Biochemist: The target is a pili assembly chaperone N-terminal domain-containing protein from Enterobacteriaceae.

Target sequence: MPGDRESLFYLNVLDIPPNSDENKDKNIIKFALQNRIKLIYRPPGVQKVDKATFSRLQLLRAPGSISVKNNSANWITIPEVKAKSKVNKETLLLAPWSSQSITTTAVVNSYTVTLIDDSGNYLNETIKIEN

Starting minibinder: EVTFSKNGSAIVITHDPDDPDKPAEVKFPYNNGHREIRITLWLYREDGKPKIKAKAYVKDPNGSYSSVEATIEEPVDAN

The predicted pose of the binder on its target:
Amino acid sequence: MPGDRESLFYLNVLDIPPNSDENKDKNIIKFALQNRIKLIYRPPGVQKVDKATFSRLQLLRAPGSISVKNNSANWITIPEVKAKSKVNKETLLLAPWSSQSITTTAVVNSYTVTLIDDSGNYLNETIKIEN
Amino acid sequence: EVTFSKNGSAIVITHDPDDPDKPAEVKFPYNNGHREIRITLWLYREDGKPKIKAKAYVKDPNGSYSSVEATIEEPVDAN
């Protein structure tokens, strides 16, 4: 694990509910609950994820797409990038110092970006796109 | 102690890997808190490298326990 950026692990939790009398009656299929949860180790000196994190995000124009660049040591979850409407079909999960592309036909000079902070709050900010 | 939110946030560990007496605990409440999964996370070192171990159990207000398993996947490589 690098000491100057966050490391991402996945924690898998499988919860099998107890049997009940109706389950023993026949071929009732039990439903196990499985959760895959992001687990982030943040080394000493790496910043928290909060409103200031937006200053480390960069949007870059490309043919038929935009690039979302993470200029931080954090793993950043972005549920929404919005022009007139949401342009990302899936939530973005940006590794430290990485970029991801969103295919879009939108022609705008800025996007409203939503990220999830350390407390699970949705924060948003409008970010100008660059060339 | 860390309480997990259901809104899709990540669990963030800032615990010192050289302090084995202070594990993080994560709680997953269900059914308005009537059922709860608890996971203990230890950050430790193996051959000088930080590692994470997890142990899980369920807390059920009716005194019943179901099977729970918790595993840690290999770290995601960010390149």

Structural biologist: Nothing here is measured in a lab, as the structures and outcomes all come from computer predictions.

Biochemist: What do the binder mutations Ile11Thr and Ile13Thr do together?

Structural biologist: The modelled interaction gets weaker. Both isoleucines sit on binder strand 2, which pairs with the target backbone at Lys38, Ile40 and Arg42. Both touch target Leu39, and Ile11 also reaches Ile37. With the threonines, the binder cannot be placed reliably, perhaps because smaller, polar side chains cover this hydrophobic patch poorly.

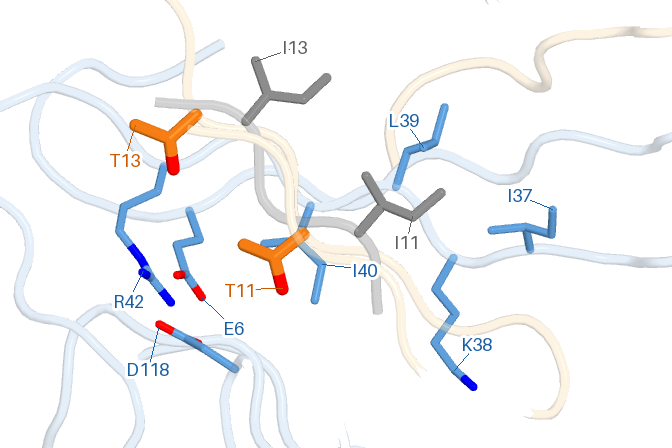
Ile11Thr and Ile13Thr near target Ile37 to Arg42, with old side chains gray, new ones orange and target residues blue. Dashes in these pictures mark polar contacts in a single prediction; some don't hold up in repeat predictions, and the text doesn't count them.

Biochemist: What about Ser66Glu with Ala70Glu?

Structural biologist: Predicted binding is unchanged. On binder strand 6, Ser66 hydrogen-bonds to target Asp15 and touches Pro18, whereas glutamate finds no stable partner. Position 70 only grazes target Leu11 and Asn12 either way. New contacts elsewhere, including binder Ala54 with target Leu11, may compensate.

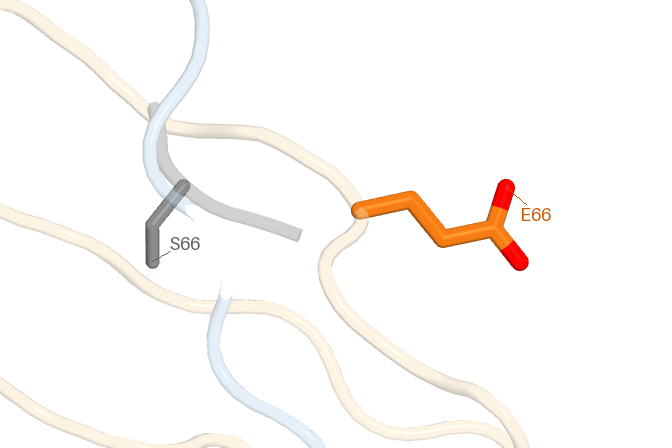
Ser66Glu, with the old binder laid onto the new pose and no target residue close enough to draw.

Biochemist: And Phe28Leu with Tyr30Leu, on binder strand 3?

Structural biologist: Computed binding holds level. Leu28 gives up most of the phenylalanine's contact with target Ile37, while Leu30 settles against target Asp15, which the tyrosine only brushes. Neither ring seems essential.

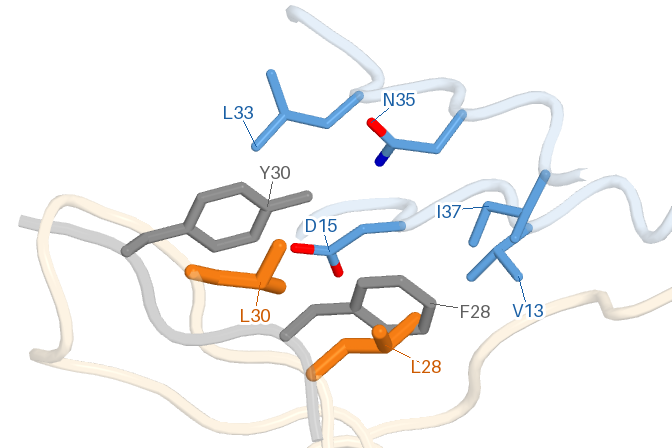
Phe28Leu and Tyr30Leu beside target Val13, Asp15, Leu33, Asn35 and Ile37.

Biochemist: How does Gly8Leu with Glu69Ala fare?

Structural biologist: It performs like the incumbent, still the starting design, in silico. The binder's loop glycine skims target Lys38, and leucine makes no lasting contact. On strand 7, Ala69 loses the glutamate's packing against target Leu14 but keeps the backbone hydrogen bond to it, which probably matters more.

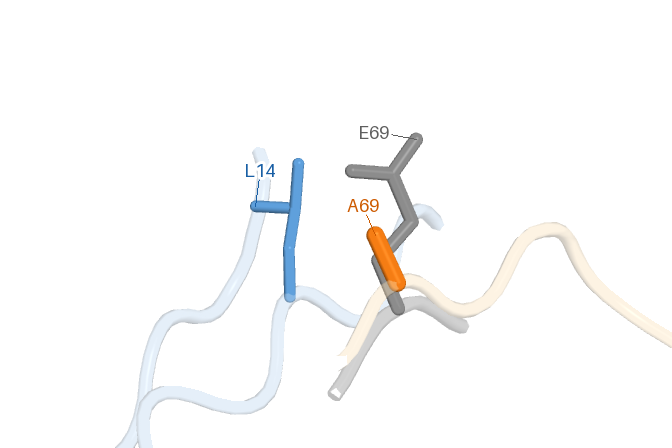
Glu69Ala beside target Leu14.

Biochemist: What does Gly8Glu do alone?

Structural biologist: Predicted affinity stays about the same. Glu8 adds a backbone hydrogen bond to target Lys38 and a hydrogen bond to target Thr91. Such bonds may only replace those made with water, and this loop position appears tolerant.

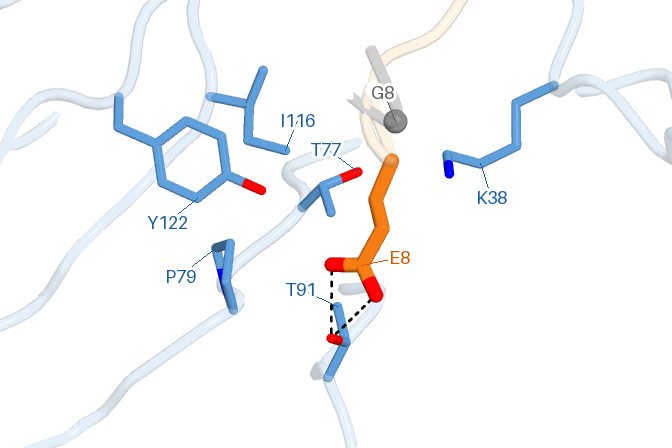
Gly8Glu with target Lys38, Thr91 and their neighbours.

Biochemist: And Glu73Pro with Val76Phe, in the binder's tail?

Structural biologist: The modelled interaction holds steady. Proline, which has no backbone NH, gives up Glu73's backbone bond to target Tyr10, its hydrogen bond to Asn12 and its salt bridge with Arg36. Phe76 keeps the valine's backbone bond to target Leu8 and its packing on Leu8, Tyr10 and Trp75. Either the lost bonds matter little or the larger ring offsets them.

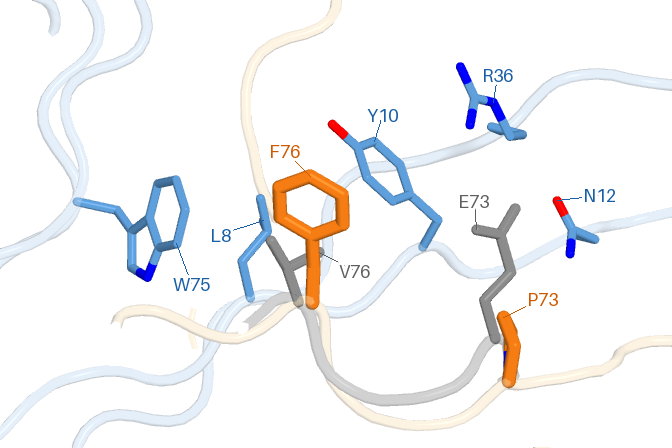
Glu73Pro and Val76Phe beside target Leu8, Tyr10, Asn12, Arg36 and Trp75.

Biochemist: What happens with Pro17Val and Pro50Asn?

Structural biologist: Predicted binding is unchanged. The binder's loop residue Pro17 hardly reaches target Tyr41, and valine has no consistent contact. On strand 5, Asn50 trades the proline's packing on target Met1 for a glancing touch of Tyr41. Both positions look peripheral.

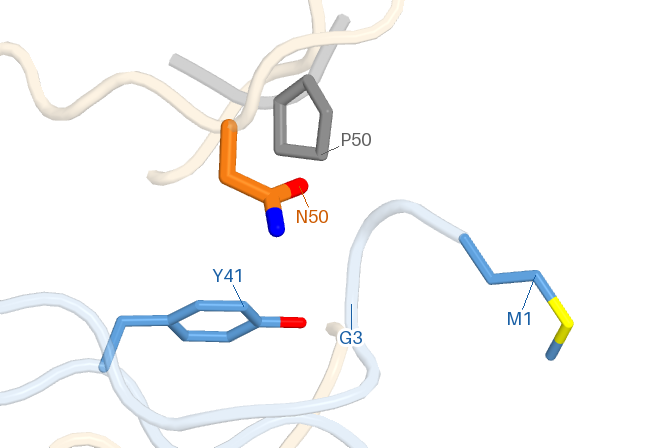
Pro50Asn near target Met1, Gly3 and Tyr41.

Biochemist: How about Ile13Leu with Phe28Ile?

Structural biologist: Computed binding stays where it is. Leu13 retains the backbone bonds to target Ile40 and Arg42 and shifts its packing from Leu39 to Tyr41, so another hydrophobic shape seems acceptable. Ile28, like leucine there, scarcely meets target Ile37.

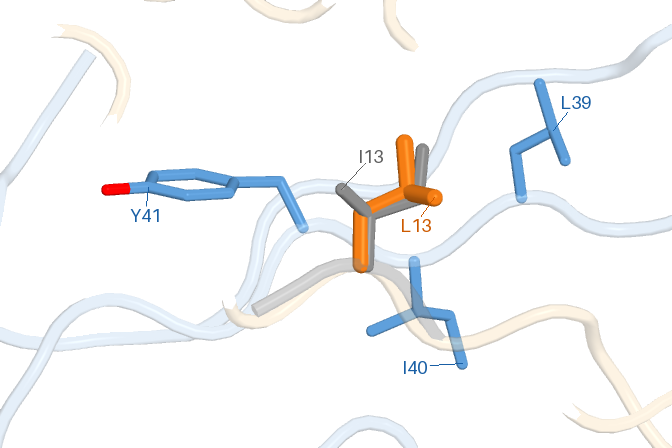
Ile13Leu beside target Leu39, Ile40 and Tyr41.

Biochemist: And Val68Ala with Glu69Asp?

Structural biologist: Predicted affinity is much the same. Shortening binder residue 68 removes its packing on target Asp15. Asp69 no longer rests on target Leu14 but keeps their backbone bond, again suggesting that the main chain does the work here.

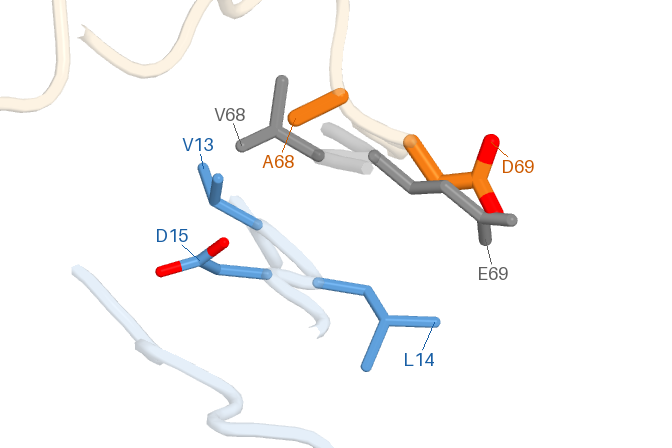
Val68Ala and Glu69Asp along target Val13, Leu14 and Asp15.

Biochemist: What do Ser9Asn and Val12Ile do, on binder strand 2?

Structural biologist: Predicted binding is improved, and this variant becomes the incumbent. Residue 9 shifts its light contacts from target Ile116 and Gly120 to Ile37 and Lys38. Val12 lies against target Arg42, whereas the longer isoleucine meets Asp118. It may fill that space better, but neither mutation can be credited separately.

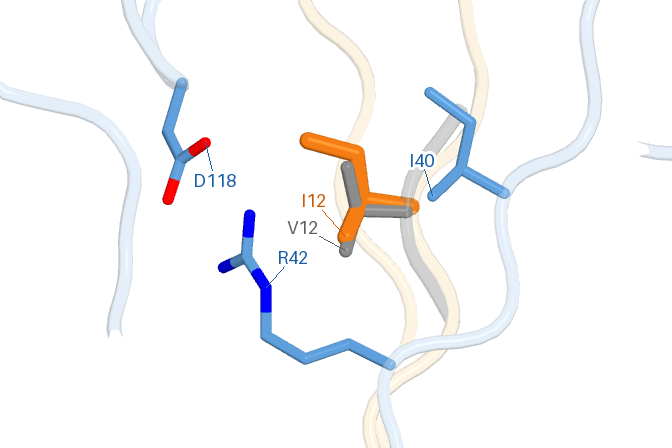
Val12Ile among target Ile40, Arg42 and Asp118.

Biochemist: On that background, what about Asn7His with Ile12Asp?

Structural biologist: Computed binding goes down sharply. In the incumbent, the binder's loop residue Asn7 rests on target Ser119 and Gly120, and Ile12 on Asp118. The variant has no trustworthy bound arrangement. Aspartate beside target Asp118 could bring charge repulsion, though the histidine may also contribute.

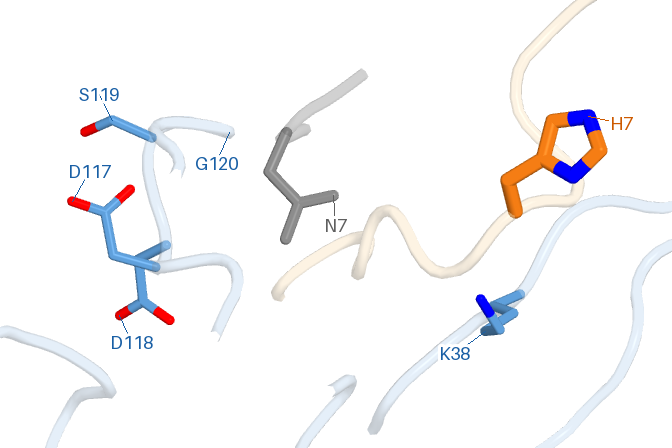
Asn7His near target Lys38 and Asp117 to Gly120, with the variant laid onto the earlier design's pose.

Biochemist: And Glu74Leu by itself?

Structural biologist: Predicted affinity decreases greatly. Glu74, in the binder's tail, has no persistent target contact, yet with leucine the model cannot settle on a complex. The contacts don't explain this.

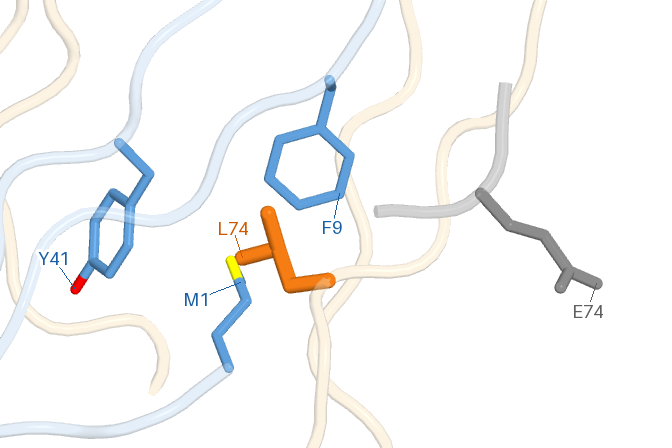
Glu74Leu near target Met1, Phe9 and Tyr41, with the variant laid onto the earlier design's pose.

Biochemist: What if Asn7His comes with Ala70Arg?

Structural biologist: That variant underperforms in silico. His7 leaves target Ser119 and Gly120 to pack against and hydrogen-bond with Tyr122. Arg70 lies on target Leu11, which alanine only grazes, while binder Glu73 loses its packing on target Asn12. The cause is unclear, but the milder loss hints that Asp12 drives much of the drop in the other histidine variant.

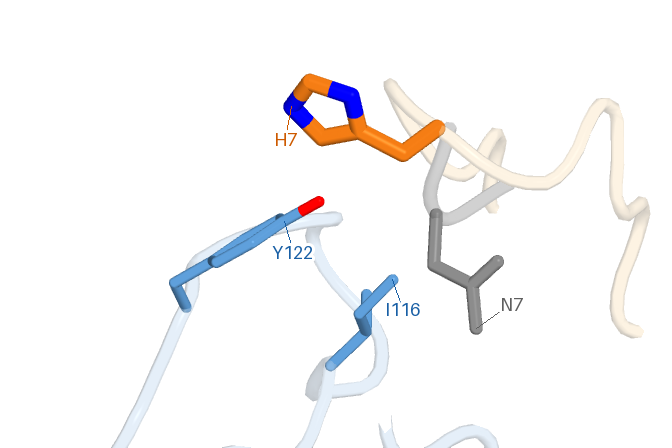
Asn7His beside target Ile116 and Tyr122, with the old binder laid onto the new pose.

Biochemist: How does Ile11Thr do on its own?

Structural biologist: The modelled interaction gets weaker. Thr11 keeps the backbone bonds to target Lys38 and Ile40 and still touches Leu39, but it loses Ile37. Binder Ile12 also parts from target Asp118. Strand pairing apparently needs the support of a fully hydrophobic side chain here.

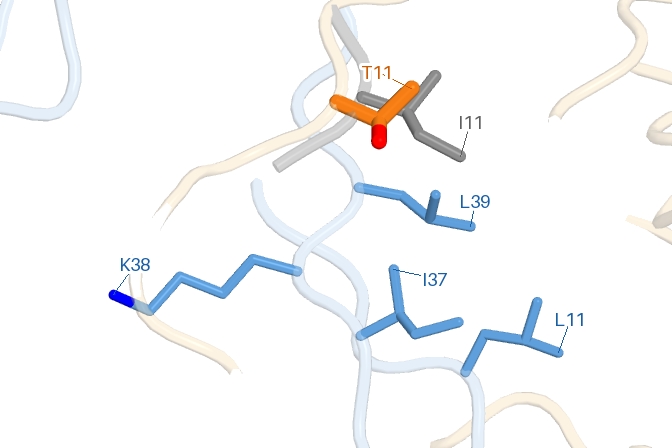
Ile11Thr beside target Leu11, Ile37, Lys38 and Leu39.

Biochemist: And Asp16Ile, in the loop after binder strand 2?

Structural biologist: Predicted affinity increases, making this the new incumbent. The aspartate has no regular partner, whereas isoleucine lies against target Tyr41, and binder Asn7 gains contact with target Ile116. A nonpolar side chain probably suits the aromatic ring better and extends the strand's hydrophobic contact.

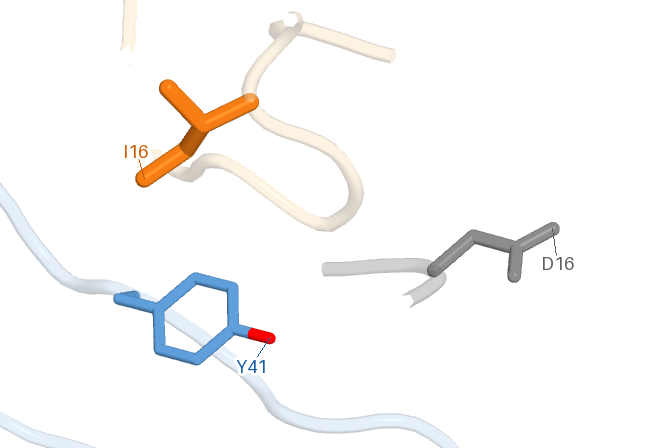
Asp16Ile beside target Tyr41, with the old binder laid onto the new pose.

Biochemist: What comes of Ile52Trp with Val76Leu?

Structural biologist: Predicted binding is reduced. On binder strand 5, tryptophan keeps the isoleucine's contact with target Phe9 and adds Leu39. Leu76, however, loses the backbone bond to target Leu8 and the packing on Leu8, Tyr10 and Trp75. That release may be the cost, but phenylalanine fits at 76, so size alone is an unlikely cause, and Trp52 could be responsible.

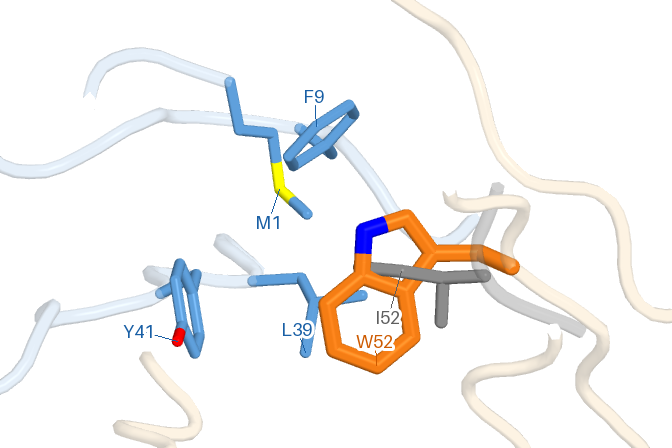
Ile52Trp among target Met1, Phe9, Leu39 and Tyr41.

Biochemist: What about Ser5Asn with Asp77Thr?

Structural biologist: Computed binding goes up, and both mutations are kept. On binder strand 1, Ser5 hydrogen-bonds to the target backbone at Asp117 and Gly120, while asparagine keeps only the Asp117 bond. Tail residue 77 has no stable contact before or after. The contacts don't account for the gain, and neither mutation is isolated.

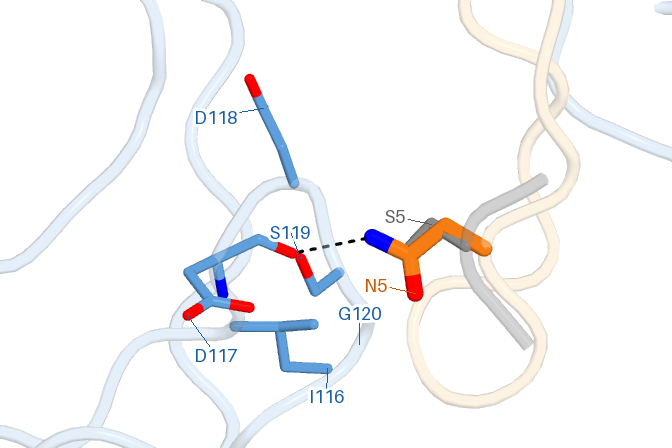
Ser5Asn beside target Ile116 to Gly120.

Biochemist: Which design is best overall?

Structural biologist: The one carrying Ser5Asn, Ser9Asn, Val12Ile, Asp16Ile and Asp77Thr. It far outperforms the start in silico, with a confidently predicted interface.

Final sequence: EVTFNKNGNAIIITHIPDDPDKPAEVKFPYNNGHREIRITLWLYREDGKPKIKAKAYVKDPNGSYSSVEATIEEPVTAN

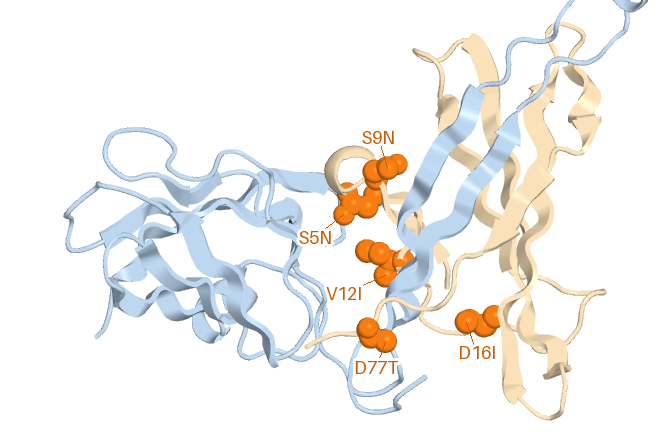
The whole final complex, with the target pale blue, the binder pale orange and side chains that differ from the start as orange spheres.

Biochemist: So what does this target want from a binder?

Structural biologist: The predictions favor backbone pairing with two target strands. Binder residues 9, 11 and 13 pair along target Lys38 to Arg42, while 69, 71, 73 and 76 pair along target Leu14 to Leu8. Hydrophobic side chains accompany this pairing: binder Ile37, Ile39, Leu41 and Ile52 cover target Val13, Leu11, Leu39 and Phe9. Binder Arg35 adds a salt bridge to target Asp15, though no variant probes it.

The clearest preferences are isoleucine at binder position 11, against target Ile37 and Leu39, and at 16, against target Tyr41. Isoleucine or leucine suits 13, and valine or phenylalanine keeps 76 on target Leu8, Tyr10 and Trp75. Asn5, Asn9, Ile12 and Thr77 are favored only within their pairs, while positions 8, 28 and 69 tolerate several side chains.

The predictions argue against threonine at 11 and leucine at 74, and less certainly against aspartate at 12, histidine at 7, and Trp52 combined with Leu76. An added contact does not by itself improve predicted binding, and a residue with no steady contact is not always safe to change.